The target was a DUF86 domain-containing protein from Acetobacteraceae. Its binding site was a mostly helical surface, with hydrophobic side chains and glycines bordered by charged and polar residues.

Target sequence: MPRSPEERLQDIREAATDLRDFVGSIETAAFHRIPHADRMGFRALKNALTELGEAVKALPADIVARHPRIDWKGFAGLRDLVTHQYFGLDTKRLLPIIQTEIPALLVAVEIELRLEDSSS

Starting minibinder, 74 residues: MSRAEREAAELERAIHETLAANPERMTPQIVELMVSITLADPELFEIFVRKVLPPDPEGIRRVRAAYARARRAQ

On the target, G74, G77, L78, L81, L94 and I97 formed the nonpolar stretch, with D71, K73, D80, H84, Q85, D90, R93 and E101 around it. The binder met this surface mainly through its second and third helices and the loop preceding them. Every substitution below was made in the binder, and the contact partners named belong to the target. All structures and binding effects were computed, not measured in a laboratory.

Round 1 applied M26K + I37S + L44K to the starting design, where M26 lay against target D71, K73 and G74, I37 against L81, and L44 against H84 and Q85. When modeled, the combination appeared to impair binding severely. No reliable pose emerged, possibly because three nonpolar contacts had become polar or charged at once.

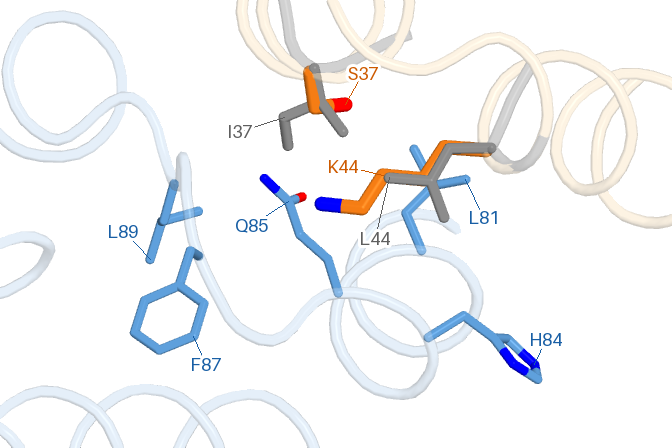
L44K and I37S overlaid on the earlier pose near target L81, H84 and Q85, with old side chains gray, new ones orange and target residues blue. The close-ups each come from a single predicted structure, whose polar contacts are dashed; the text goes by what most predictions agree on, which may be fewer bonds.

Round 2 tried Q29Y + E32Q + F48N. Q29 had touched target I97 and hydrogen-bonded to T100, E32 had formed a salt bridge with R93, and F48 had covered L81. The variant was expected to bind much more weakly than the current lead, still the starting design. It could not be placed with confidence. Losing the aromatic cover on L81 was one plausible cause among several.

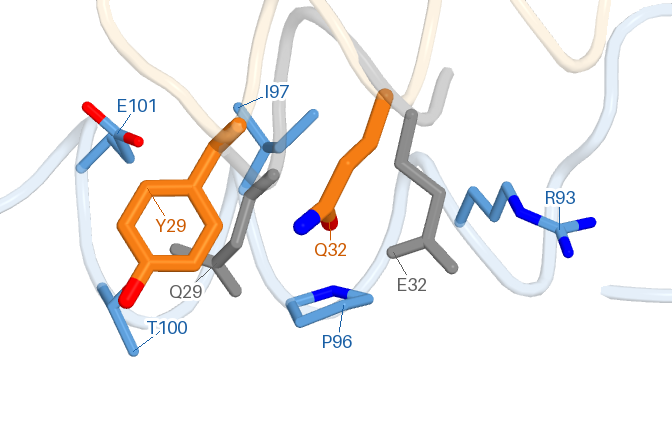
Q29Y and E32Q overlaid on the earlier pose near target R93, I97 and T100.

Round 3 introduced L33Y + V52T. In helix 2, L33 had sat among target L78, R93, L94 and I97, while V52 in helix 3 had touched G77 and made a backbone hydrogen bond to K73. With these on the binder, predicted binding went up, and the variant became the current lead. Y33 kept the leucine's partners, reached D90 and hydrogen-bonded to Q85. T52 kept the backbone bond but left G77. The new hydrogen bond may have helped, though this round did not separate the two substitutions.

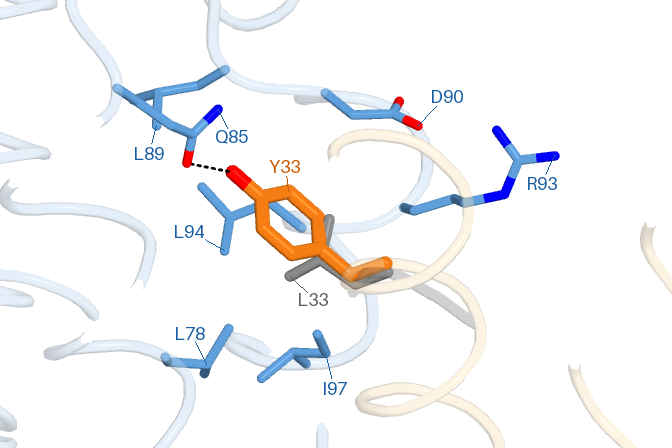
L33Y among target L78, Q85, D90, R93, L94 and I97.

Round 4 changed helix 3 with F48I + K51I + T52I. F48 had rested on target L81, K51 had touched D80 near the like-charged R79, and T52 had bonded to K73 through the backbone. The set was predicted to strongly disfavor complex formation. With no dependable pose, it was unclear which isoleucine mattered, but any relief of repulsion from R79 was apparently outweighed.

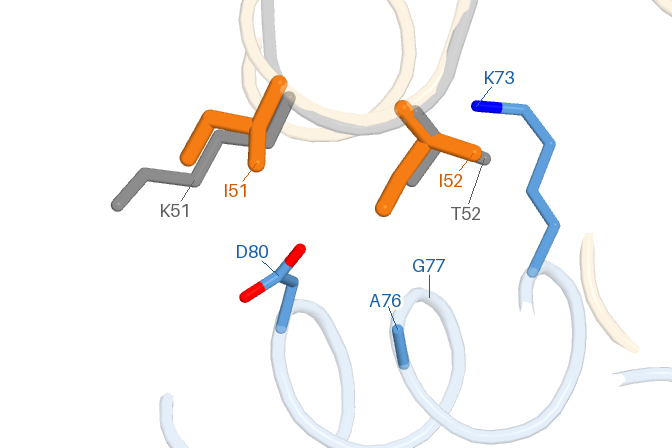
T52I and K51I overlaid on the earlier pose near target K73, G77 and D80.

Round 5 combined T27Y + I30R + L44N. Loop residue T27 had hydrogen-bonded to target D71 and E101, I30 had contacted D71, G74, L78 and I97, and L44 had met H84 and Q85. In the model, binding appeared greatly impaired, and the binder's placement was uncertain. A charged arginine probably suited the surroundings of L78 and I97 poorly, and tyrosine may have been too large to reproduce threonine's bonds.

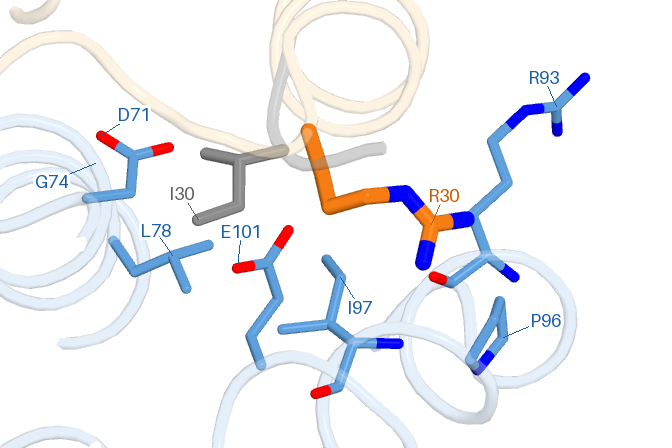
I30R overlaid on the earlier pose near target D71, G74, L78 and I97.

Round 6 tested E24R + I37R, replacing a salt bridge to target K73 and a side chain resting on L81 and Q85. Much weaker binding than the current lead's was predicted, with no convincing pose. Reversing the charge beside K73 could have caused repulsion, and arginine was probably a poor partner for L81.

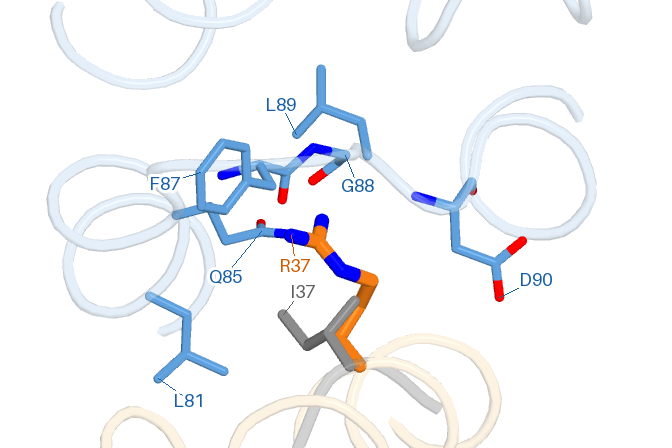
I37R overlaid on the earlier pose near target L81, Q85 and D90.

Round 7 made M26I + E32P + L44F. M26 had contacted target K73 and G74, E32 had leaned on R93, and L44 on H84 and Q85. Computed binding was sharply down against the current lead, and no trustworthy contacts could be read. Proline, which lacks the backbone hydrogen a helix needs, may have distorted helix 2, although the other substitutions could also have contributed.

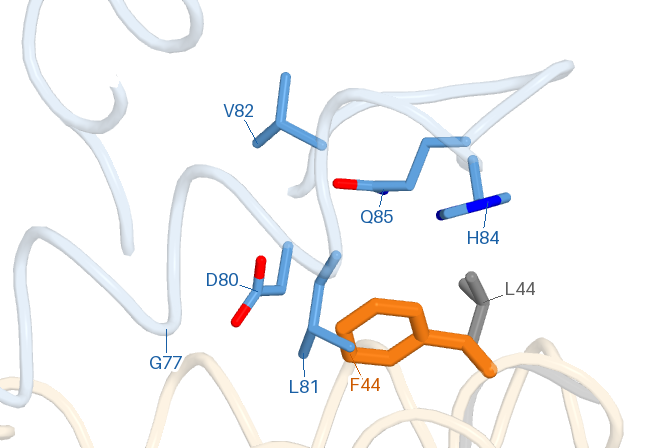
L44F overlaid on the earlier pose near target L81, H84 and Q85.

Round 8 tried I37L alone, at the helix 2 position touching target L81 and Q85. By prediction, it strongly disfavored complex formation. L37 retained L81 but lost Q85, while binder L19 came away from target K73 and binder Q29 from target P96. Leucine and isoleucine are equal in size and similarly hydrophobic, so side-chain shape seemed to matter here.

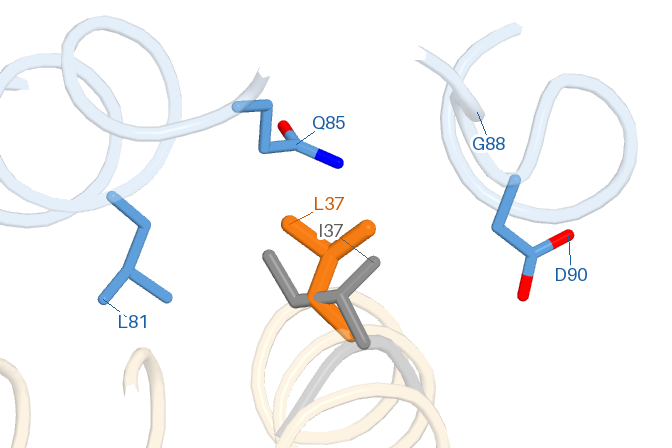
I37L beside target L81, Q85, G88 and D90.

Round 9 used Y33F to remove the hydroxyl from a tyrosine that hydrogen-bonded to target Q85 and lay among L78, D90, R93, L94 and I97. As modeled, this appeared to impair binding. F33 kept that packing and added V82 and L89, but the Q85 bond vanished, and binder L19, I30 and S36 lost touch with target K73, L78 and R93, respectively. The hydroxyl probably helped an aromatic ring sit well at this position.

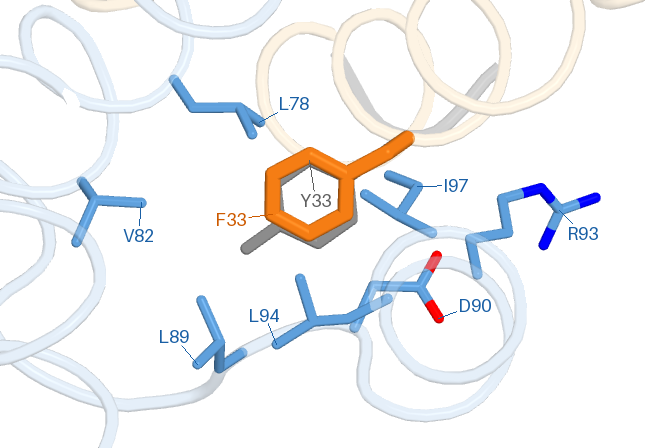
Y33F among target L78, V82, L89, R93 and L94.

Round 10 brought in I30M + Y33L + L44T. I30 had touched target D71, G74, L78 and I97, Y33 had spanned the patch from L78 to Q85 and D90, and L44 had met H84 and Q85. The variant was expected to bind much more strongly and became the current lead. M30 exchanged D71 for F75, L33 regained its original partners, T44 moved onto L81, and binder M34 recovered target G74. Flexible methionine may have fitted the nonpolar surface better, but no single substitution could be credited. The tyrosine's bond to Q85 was evidently dispensable in this combination.

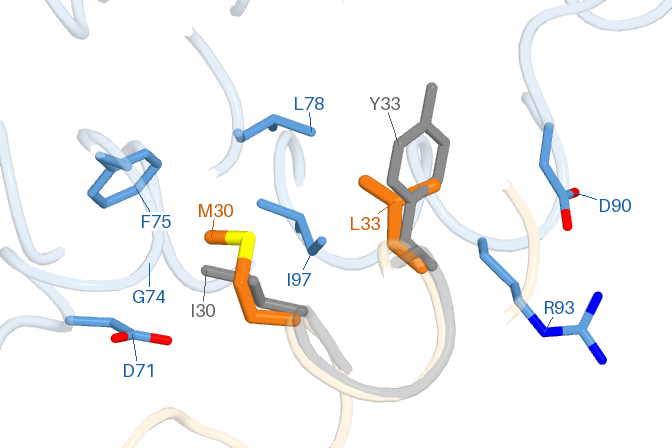
Y33L and I30M near target G74, F75, L78, R93 and I97.

Round 11 tested T52L, at the residue with a backbone hydrogen bond to target K73. With leucine there, predicted binding fell far below the current lead's. The binder adopted a different pose, with L52 against target I70 and V107. The larger side chain may have fitted poorly in the original arrangement.

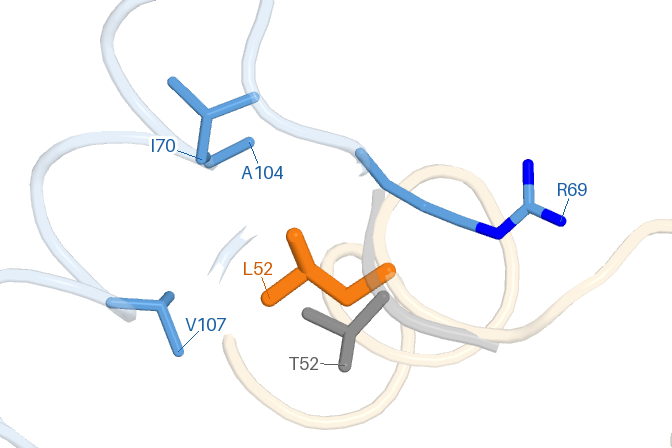
T52L near target I70 and V107, with the old binder overlaid on the new pose.

Round 12 applied R25E + I37Y + D41N. R25 had hydrogen-bonded to the backbone of target P68, I37 had rested on L81, and D41 had grazed H84. Together they were computed to weigh heavily against complex formation, leaving the pose unresolved. A bulky ring at position 37 was a reasonable suspect, given the earlier sensitivity to leucine, but the two loop substitutions could not be excluded.

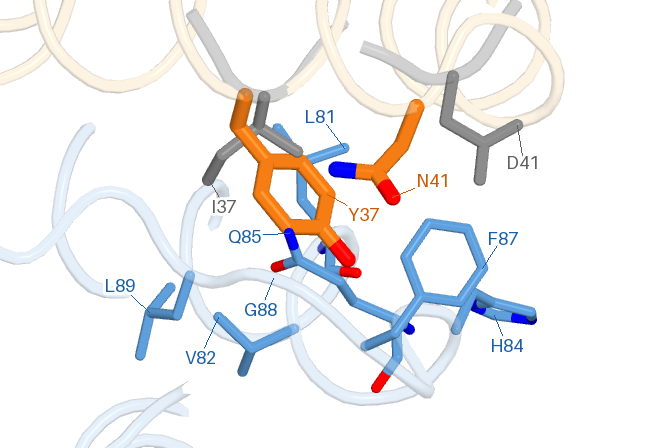
I37Y and D41N overlaid on the earlier pose near target L81, H84 and Q85.

Round 13 trimmed two side chains with E32D + T52S. E32 had only brushed target R93, and T52 had held its backbone bond to K73. The modeled pair appeared to weaken binding. S52 kept the bond and D32 formed a salt bridge with R93, but binder T27 and Q29 lost their hydrogen bonds to target E101. Those losses, or aspartate's low preference for helices, may have outweighed the new charge pair.

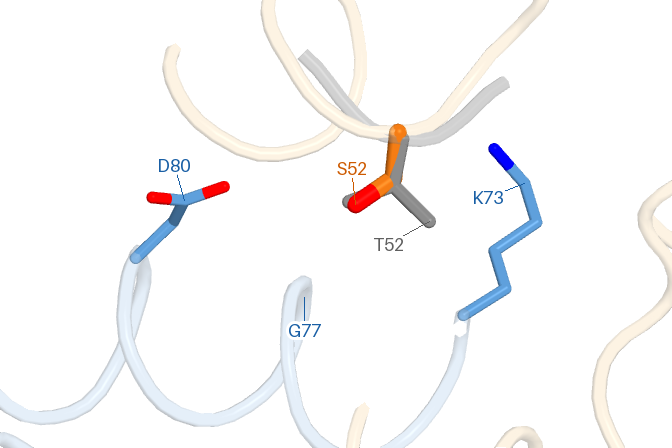
T52S beside target K73, G77 and D80.

Round 14 tried M34D + S36E + D41F. M34 had stretched across target G74, G77, L78 and L81, S36 had hydrogen-bonded to D90, and D41 had lightly touched H84. The variant was predicted to bind far more weakly than the current lead, and no credible pose was found. Burying a carboxylate on the nonpolar stretch and placing another beside D90 were both likely to be costly.

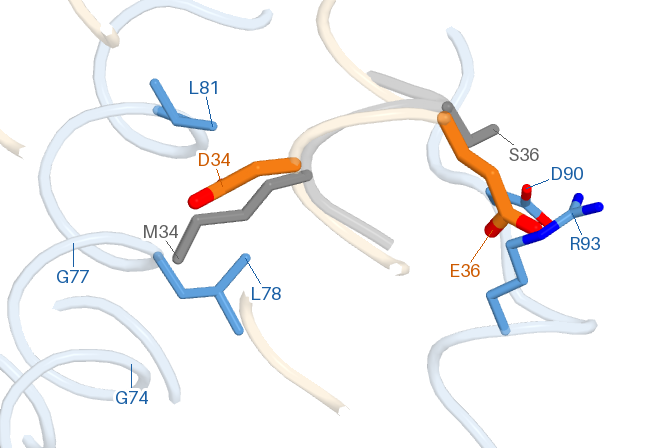
M34D and S36E overlaid on the earlier pose near target L78, L81 and D90.

Round 15 made L19Q in helix 1, where leucine had leaned on target K73. Predicted binding was about flat, and the current lead was retained. Q19 hardly reached K73, and binder E24 lost its salt bridge to that lysine, while binder M30 picked up target D71. These contacts with K73 therefore seemed modest in value or easily compensated.

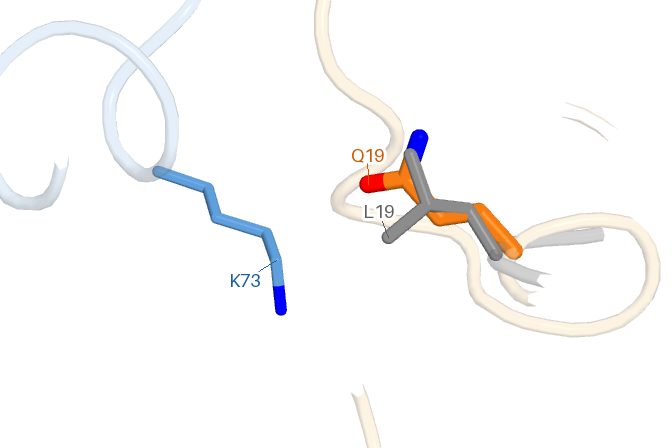
L19Q beside target K73.

Round 16 tested M34A, shortening the side chain that covered target G74, G77, L78 and L81. The model indicated that this strongly disfavored complex formation. A34 reached only L81, and neighboring binder L33 lost target L78 and L94. Glycines leave a helix surface open, and methionine's length was probably needed to fill that space and support the adjacent packing.

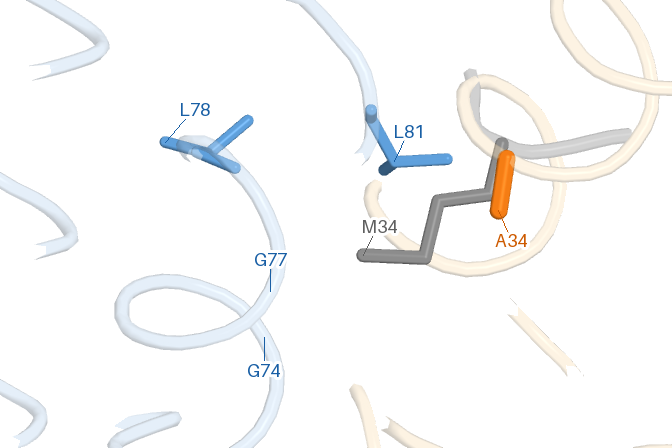
M34A facing target G74, G77, L78 and L81.

Round 17 introduced E32A in helix 2, where glutamate had made only glancing contact with target R93. When modeled, it appeared to enhance binding, and the variant became the current lead. A32 touched R93 just as lightly, so the contacts did not explain the gain. Alanine's strong preference for helices may have steadied helix 2.

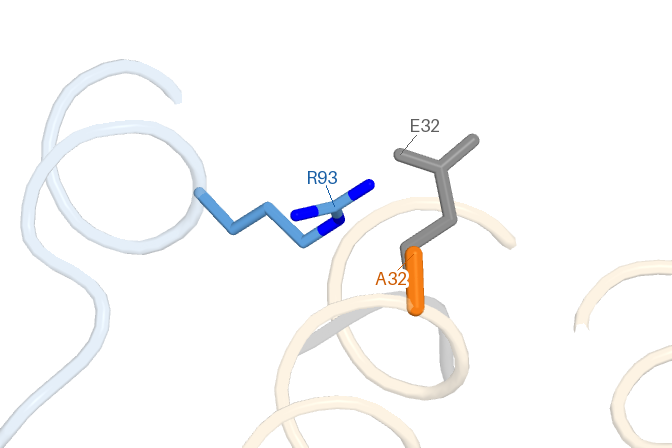
E32A beside target R93.

Round 18 combined Q29R + M30I. Q29 had touched target I97 and hydrogen-bonded to T100 and E101, and M30 had nestled against G74, F75, L78 and I97. Much weaker binding than the current lead's was expected, and the complex had no well-defined pose. Isoleucine had been compatible with a pose in earlier designs, which suggested that arginine contributed, although neither substitution was tested alone.

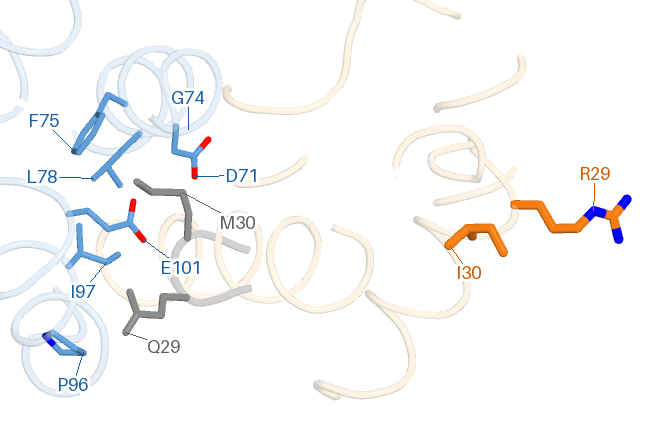
M30I and Q29R overlaid on the earlier pose near target F75, L78, I97 and E101.

Round 19 tried A32V, where alanine had just reached target R93. With valine on the binder, computed binding was far down against the current lead. The pose shifted, and V32 had no consistent contact with the target. Valine branches close to the backbone and favors helices less than alanine, so an effect on helix 2 itself was plausible.

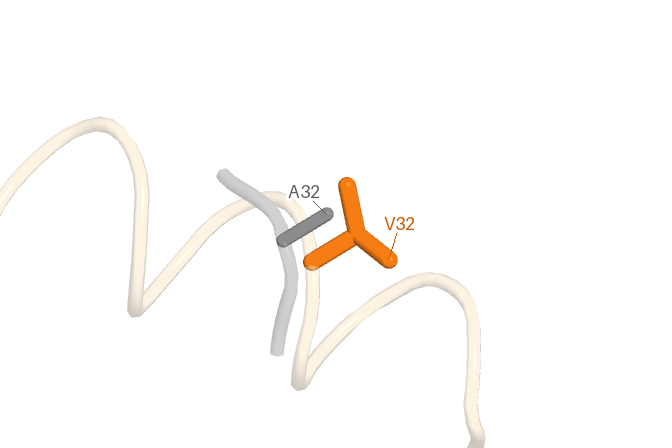
A32V, with the old binder overlaid on the new pose.

The best design overall came from round 17. It carried I30M + E32A + L44T + V52T relative to the start and was predicted to bind far better, with a confidently modeled interface.

Final sequence: MSRAEREAAELERAIHETLAANPERMTPQMVALMVSITLADPETFEIFVRKTLPPDPEGIRRVRAAYARARRAQ

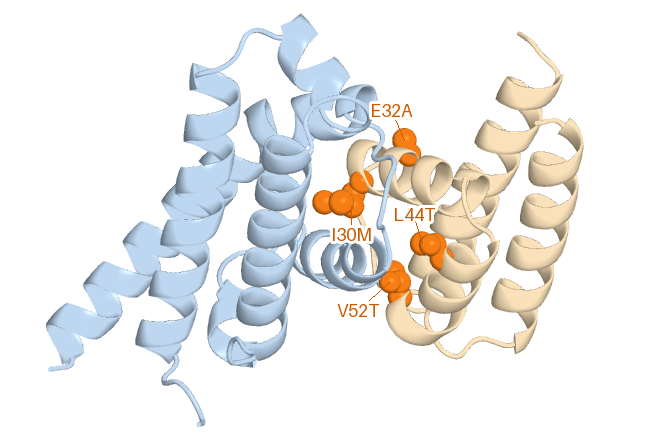
The whole final complex, with the target pale blue, the binder pale orange and side chains that differ from the start shown as orange spheres.

The predictions favored a binder with a closely fitted hydrophobic face on helix 2. Binder M30 lay against target F75, L78 and I97, L33 against L78 and L94, M34 across G74 and G77, and I37 on L81. Single substitutions gave the clearest support for a long nonpolar side chain at 34 and isoleucine's shape at 37. Position 33 accepted leucine or tyrosine, with tyrosine preferred to phenylalanine. In helix 3, binder T44, I47 and F48 completed the cover over target L81.

Around that core, the favored design kept hydrogen bonds from binder T27 to target D71 and E101, from Q29 to T100 and E101, and from S36 to D90. It had helix-friendly alanine at 32 and compact threonine at 52, while position 19 tolerated glutamine. The predictions argued against valine at 32, leucine at 37 or 52, shortening M34, and combinations that put charges into the hydrophobic face. They gave no reason to pursue a salt bridge to target R93 at the expense of the rest of the interface.